Editing a minibinder against a Strongylidae histone deacetylase domain-containing protein

Target sequence: MYFISDESMLNHYCPWDTYHIEVPERLSTILEVTKNPELSKSIRNLQLRSATEEDLEMVHTKKYISDIKRTKDMTKEEQEEFCSNFEDIYVNRQTFDIALLAAGCAFQLVDAVSETGTPGFAAIRPPGHHAFPDRGCGFCIFNNVALAAKYVSTILIVRKE

Starting binder sequence: GRYFYFKKYEDLVEAEDLEDDNIFVSYPEEDEDGNPIVIVIAVVDDKVYIYSIDEDGNITKEQVN

Folding the sequences together gives this model.
Amino acid sequence: MYFISDESMLNHYCPWDTYHIEVPERLSTILEVTKNPELSKSIRNLQLRSATEEDLEMVHTKKYISDIKRTKDMTKEEQEEFCSNFEDIYVNRQTFDIALLAAGCAFQLVDAVSETGTPGFAAIRPPGHHAFPDRGCGFCIFNNVALAAKYVSTILIVRKE
Amino acid sequence: GRYFYFKKYEDLVEAEDLEDDNIFVSYPEEDEDGNPIVIVIAVVDDKVYIYSIDEDGNITKEQVN
Repeated sequence: MYFISDESMLNHYCPWDTYHIEVPERLSTILEVTKNPELSKSIRNLQLRSATEEDLEMVHTKKYISDIKRTKDMTKEEQEEFCSNFEDIYVNRQTFDIALLAAGCAFQLVDAVSETGTPGFAAIRPPGHHAFPDRGCGFCIFNNVALAAKYVSTILIVRKE
Repeated sequence: GRYFYFKKYEDLVEAEDLEDDNIFVSYPEEDEDGNPIVIVIAVVDDKVYIYSIDEDGNITKEQVN
């Protein structure tokens, strides 16, 4: 099976609450399992990819994308205040770039699976399936699931041409 | 266990009789309480589906297009 992830995604952590339930360790546990010799023989690691801001516009508003991007330049206190306006998200100065990487990894997996018919697994964070077009929710910043689904639709259109 | 996400992926593929060449993305996610779920995006007959499976084996299916 194809596999895509990156240890840099562990750098998305909550700077103001060390007891936050969406912890980086869920990803590190998956990464350790993939290093097991029995599993690593079956895994095909893919090259990384970051989504562009234009890619995010398939699902998200320009204003929301810009608002998340500005968190790169915020202090911890400003980031906590920003996140207080959402239902349960956190950010740090690396979160925007990590979220672009997570979405881009989903696209890379779609390309590989659609080309070869070999299934794949993306171990990515931040998670995505709760995010709305104009706001984060439920630990989710950008909706990786909806982005990947729209990316699949783009591939299906191209194939018909 | 540490293989939980891979096992739930396989359970979903088996339960829904999904073919390998129709599966595009699978990855771990969480419900609103932080409990683990697995998401699978599959294409069947040019239709895009989002599936989920939780730790209890409950499956959801949503057509996107």

All structures and binding effects here were predicted by computation, and none was measured.

The first mutant changed binder Pro28 to Glu and Ile39 to Glu, and the predicted effect was negative. These strand residues had met greasy target surfaces, Pro28 at Ile30, Phe121 and Ala123, and Ile39 at Val145. The mutant could not be placed reliably, perhaps because burying charges there is costly.

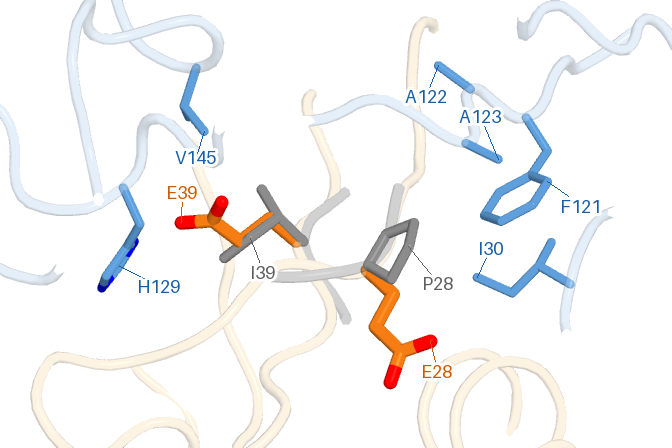
Pro28 to Glu and Ile39 to Glu near target Ile30, Phe121 and Val145, with old side chains gray, new ones orange and target residues blue. Here and below, any dashes link polar atoms that lie close in one sampled model; only those that persist from model to model count as bonds in the text.

Phe6 to Tyr with Ile41 to Trp had a strongly negative predicted effect. From the binder's helix, Phe6 had contacted target Ile30, Val33, Thr34, Leu39 and Phe121, while strand residue Ile41 lay against target Val145, Ala148 and Ala149. No dependable complex emerged. Tryptophan may be too bulky for that helical face, though neither edit was tested alone.

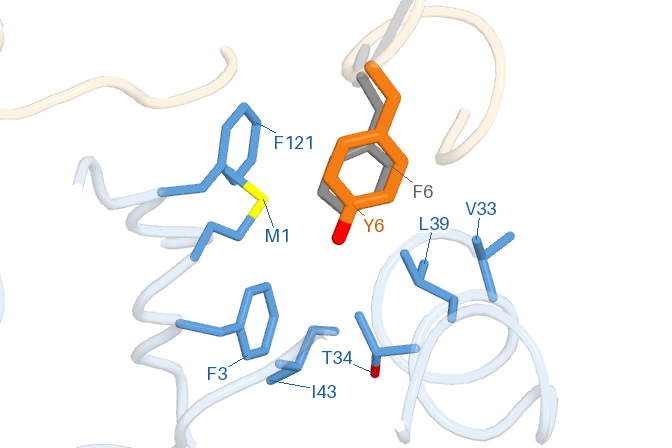
Phe6 to Tyr, overlaid on the parent's pose, near target Val33, Leu39 and Phe121.

For Phe6 to Asp with Phe24 to Ile, the predicted effect was negative. Aspartate brought charge to Phe6's largely nonpolar site, and isoleucine replaced a strand ring that had reached target Val110, Val113, Ser114 and Val152. Either could explain why the binder's position became uncertain.

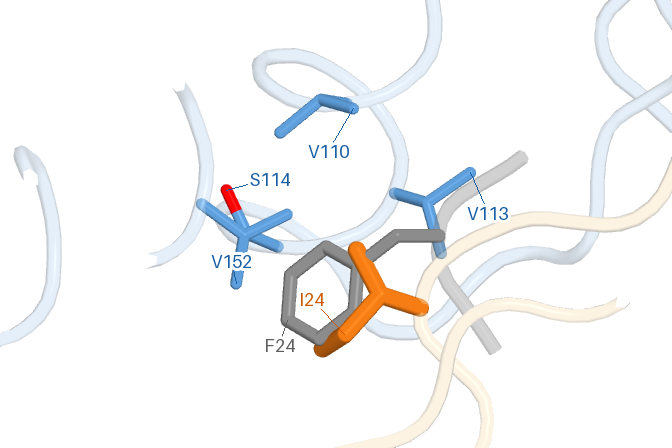
Phe24 to Ile beside target Val110, Val113, Ser114 and Val152.

Pairing Phe6 to Trp with Val25 to His gave a strongly negative prediction. Strand residue Val25 had rested on target Leu109 and Val110, unlikely partners for a polar histidine, and tryptophan may have crowded Phe6's site. The modelled arrangement was too doubtful to tell.

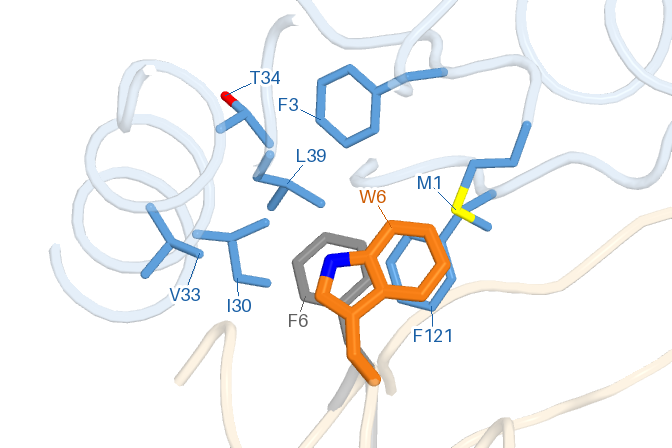
Phe6 to Trp, overlaid on the parent's pose, near target Ile30, Val33 and Phe121.

Asp20 to Glu and Asp46 to Glu, both in binder loops, were neutral in predicted effect. Glu20 kept the contact with target Pro119, and Glu46 turned a contact with target Lys160 into a salt bridge. Exposed charge pairs compete with water, which may be why this brought no gain. The parent sequence stayed.

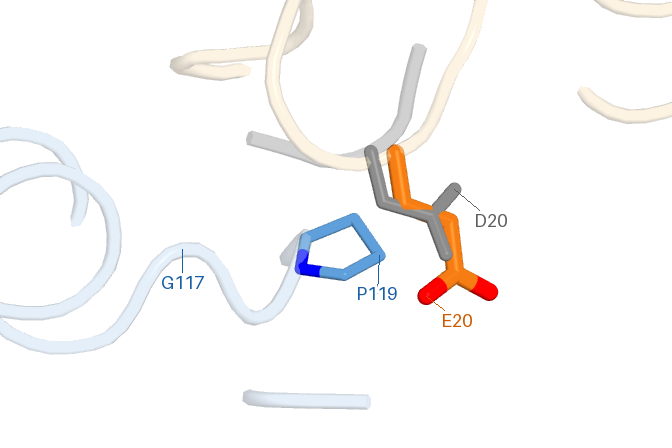
Asp20 to Glu beside target Gly117 and Pro119.

The predicted effect of Phe24 to Leu with Pro36 to Asp was negative, and no trustworthy placement was found. Leucine offered less surface to the patch around target Val110. Binder Pro36 had only grazed target Arg26, so any cost of replacing it may have come through the shape of its strand.

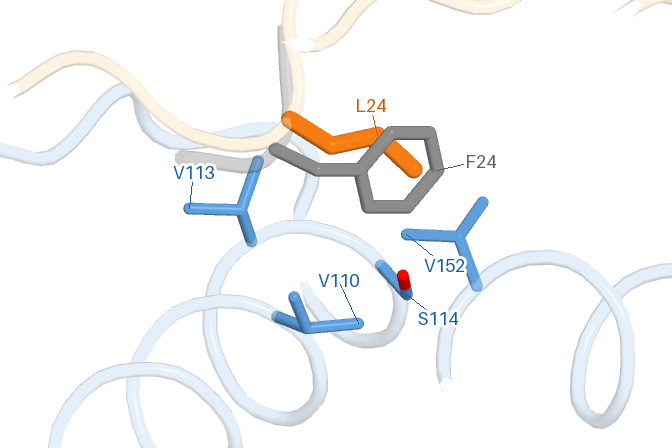
Phe24 to Leu among target Val110, Val113, Ser114 and Val152.

Tyr5 to Pro with Val48 to Gly also came out negative in prediction. Tyr5 had touched target Ile30, and Val48 target Ala149 and Val152. Proline disrupts helices and glycine loosens strands, so the lack of a convincing complex may reflect a weakened binder fold.

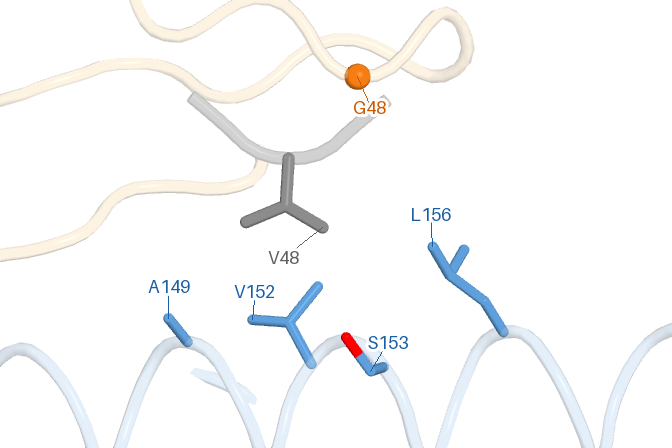
Val48 to Gly, overlaid on the parent's pose, near target Ala149 and Val152.

Changing Phe6 to His and Glu29 to Gln had a negative predicted effect, with the docking left unresolved. Strand residue Glu29 had hydrogen-bonded to the backbone of target Gly128 and His129, where neutral glutamine would probably be a weaker acceptor. Histidine also made position 6 more polar.

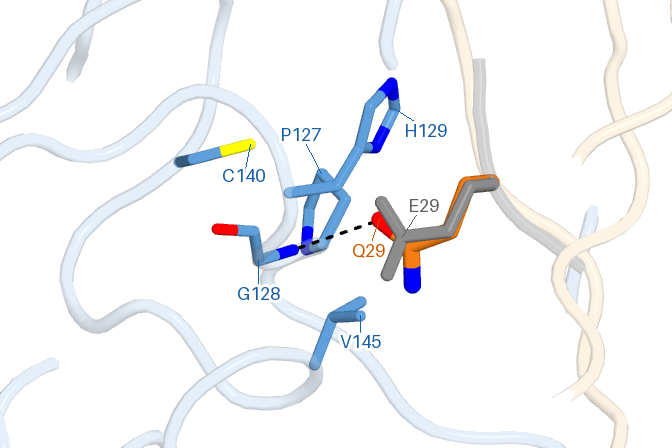
Glu29 to Gln beside target Pro127, Gly128 and His129.

With Tyr27 to Lys and Val43 to Pro, the predicted effect was strongly negative. Tyr27 had lain among target Ala122, Ile124, Asn144 and Val145, and Val43 against target Leu156. No reliable binding mode remained, plausibly because lysine put charge in a mostly nonpolar site or proline disrupted a binder strand.

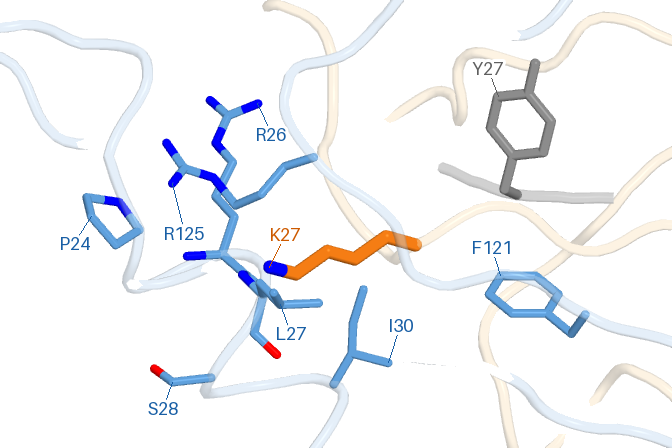
Tyr27 to Lys, overlaid on the parent's pose, near target Arg26, Ile30 and Phe121.

Ser26 to Ala with Tyr27 to Phe had a strongly positive predicted effect. Ala26 kept serine's contact with target Phe121 and its backbone hydrogen bond to Ala122, and added one to Gly120. Phe27 gave up tyrosine's hydrogen bond to the target Val145 backbone and its contact with Asn144, but reached Ala106 and Ala148 while retaining Ala122, Ile124 and Val145. Shedding the hydroxyls probably let this binder strand settle against the target's strand, although the edits' shares are unknown. This mutant became the parent sequence.

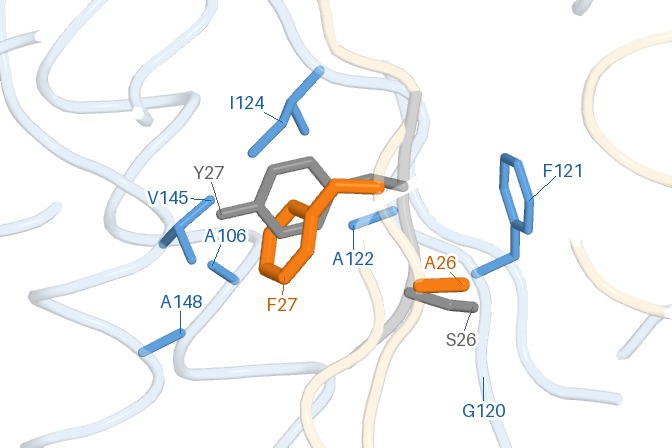
Ser26 to Ala and Tyr27 to Phe with target Ala106, Gly120, Phe121, Ala122 and Ile124.

The prediction for Glu30 to Val with Ile37 to Val was positive. Glu30 had formed a salt bridge with target Arg26 but sat near the like-charged target Glu22. Val30 lost that bridge and the backbone hydrogen bonds to target His129 and His130, and instead leaned on Arg26 and Pro127. The backbone bond to Arg26 passed from binder Gly34 to Pro28. Position 37 only brushed target His129 before and after. Relief of repulsion and valine's preference for strands may have helped. Both edits were carried into the parent sequence.

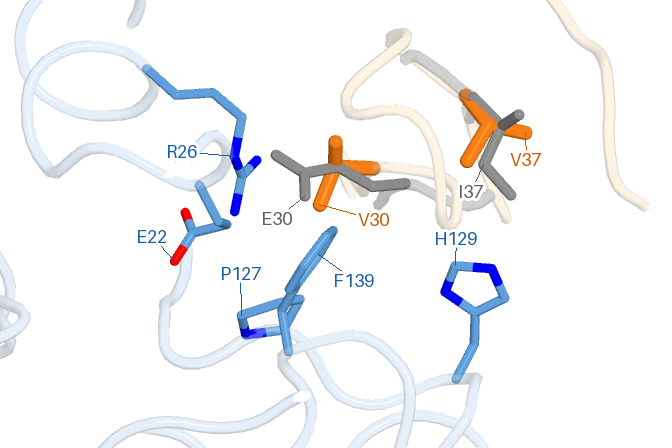
Glu30 to Val and Ile37 to Val near target Glu22, Arg26, Pro127 and His129.

Tyr5 to Phe with Phe6 to Tyr made no appreciable predicted difference and was not kept. Phe5 added target Val33 and Phe121 to its Ile30 contact, while Tyr6 held target Met1 and Phe121 but lost Val33 and Leu39. Binder Tyr3 picked up Leu39, so neighboring rings apparently compensated. Tyrosine at position 6 was thus tolerable in this setting.

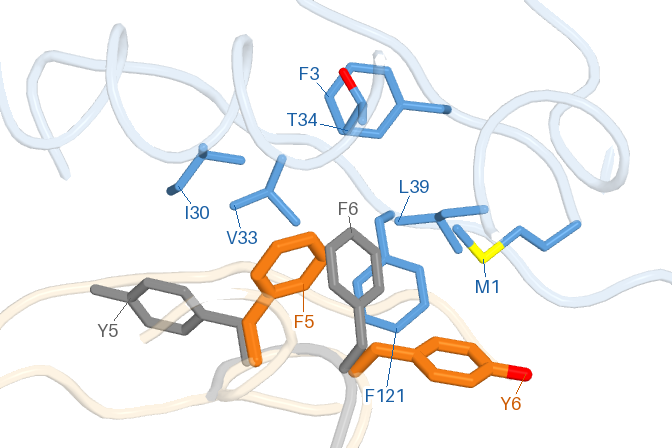
Tyr5 to Phe and Phe6 to Tyr near target Met1, Val33, Leu39 and Phe121.

Arg2 to Leu and Val48 to Thr together had a negative predicted effect. Loop position 2 shifted from target Val33 to Ile30, and the more polar Thr48 only skimmed target Val152, which valine had pressed against. Binder Tyr3 lost its hydrogen bond to target Asn36, and Tyr5 left target Ile30. New contacts from binder Tyr9 to target Met1 and Gly120 apparently did not make up for this.

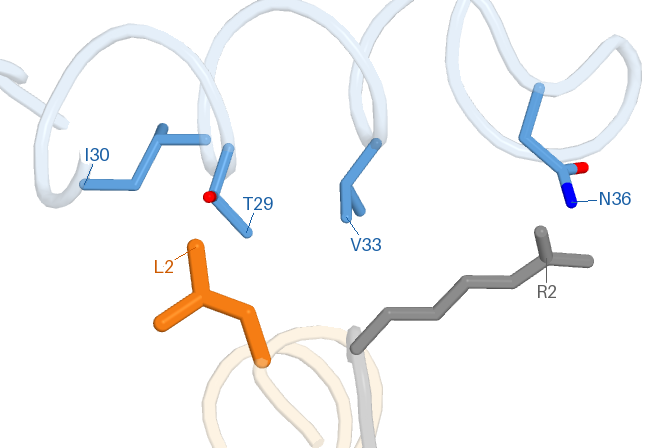
Arg2 to Leu near target Thr29, Ile30, Val33 and Asn36.

For Arg2 to Thr with Phe6 to Tyr, the prediction was negative. Thr2 still touched target Val33, but Tyr6 again lost Val33 and Leu39. This time binder Tyr3 also lost target Val33 and its hydrogen bond to Asn36. That bond vanished with both Arg2 replacements, suggesting that arginine helps position the loop.

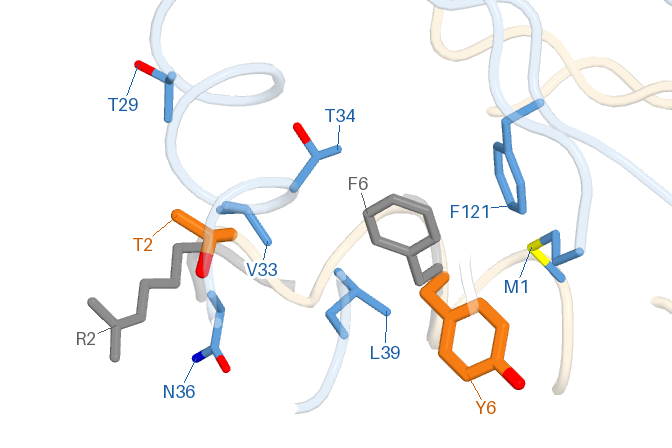
Arg2 to Thr and Phe6 to Tyr near target Val33, Asn36 and Leu39.

The predicted effect of Phe24 to Leu with Gly34 to Tyr was neutral. In this parent, Phe24 lay against target Pro119 and bonded to Gly120 through its backbone. Leucine preserved both, perhaps explaining why it was tolerated here. Tyr34 contacted target Ile21, Glu22 and Phe139, where glycine had offered little, but binder Val30 lost target Pro127 and Asp46 lost its salt bridge to target Lys160. The parent sequence was retained.

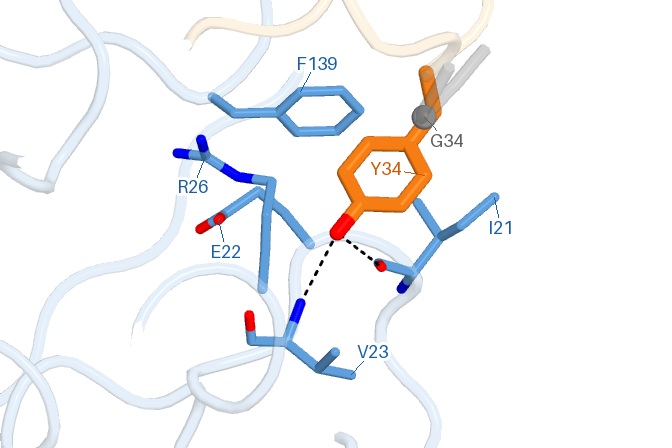
Gly34 to Tyr beside target Ile21, Glu22 and Phe139.

Phe6 to Ser with Tyr9 to Leu, both in the binder's helix, had a negative predicted effect. Leu9 maintained the contact with target Phe121, but Ser6 made no lasting contact where phenylalanine had spanned target Met1, Val33, Leu39 and Phe121. Serine was probably too small and polar to cover that patch.

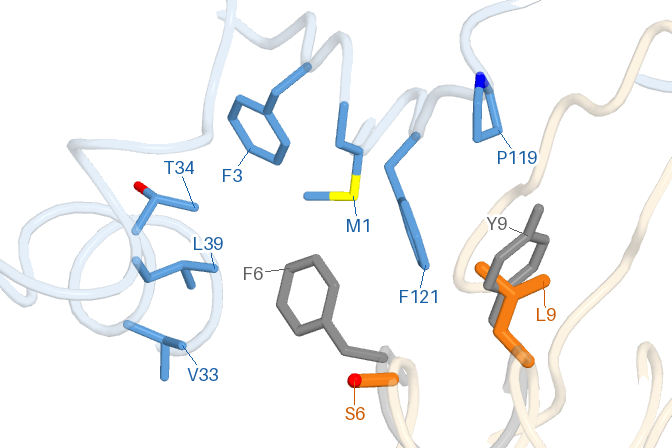
Phe6 to Ser and Tyr9 to Leu near target Met1, Val33, Leu39 and Phe121.

When Glu29 to Ala was combined with Asp31 to Glu, the predicted effect was negative. Alanine forfeited glutamate's hydrogen bonds to target Gly128 and His129 and its contact with Pro127. Glu31 gained a hydrogen bond to target His130, which aspartate had hardly reached. However, binder Val25, Phe27 and Pro28 also lost interactions, suggesting that Glu29 helps anchor the whole strand.

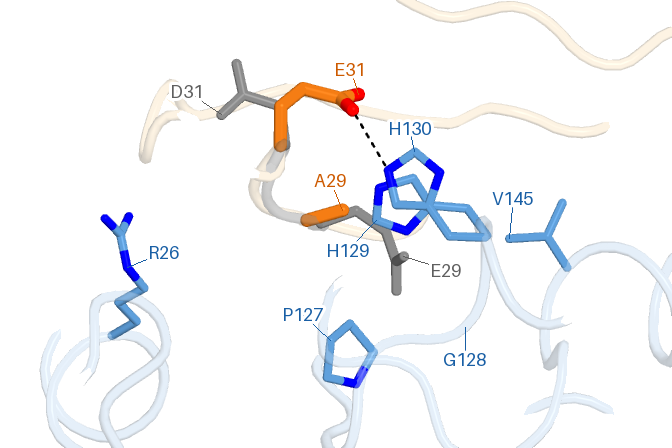
Glu29 to Ala and Asp31 to Glu near target Pro127, Gly128, His129 and His130.

The best design overall carried Ser26 to Ala, Tyr27 to Phe, Glu30 to Val and Ile37 to Val. It was predicted to be far better than the start, with a confidently modelled interface.

Final binder sequence: GRYFYFKKYEDLVEAEDLEDDNIFVAFPEVDEDGNPVVIVIAVVDDKVYIYSIDEDGNITKEQVN

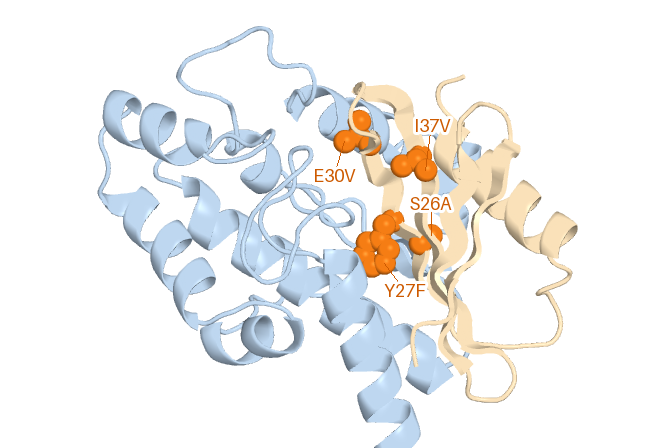
The final complex, with the target pale blue, the binder pale orange and the changed side chains as orange spheres.

Against this target, the predictions favor a binder strand whose backbone pairs with target Gly120 and Ala122. Its preferred side chains were nonpolar Val25, small Ala26, Phe27 reaching target Ala106 and Ile124, and Pro28 against target Phe121. Next to these, they favor Glu29 for hydrogen bonds to target Gly128 and His129, and an uncharged Val30 beside target Arg26. An aromatic ring at binder position 6 covered target Val33, Leu39 and Phe121, with Arg2 and Tyr3 nearby. Binder Ile39, Ile41, Val43, Val48 and Ile50 supplied aliphatic cover for the target surface from Val145 to Leu156.

Because the edits came in pairs, individual preferences remain inferences. The predictions argue against charged or small polar residues on the greasy patches, tryptophan at binder positions 6 and 41, new prolines or glycines in helices and strands, and replacing Arg2 or Glu29. Extra contacts at the rim brought no predicted gain.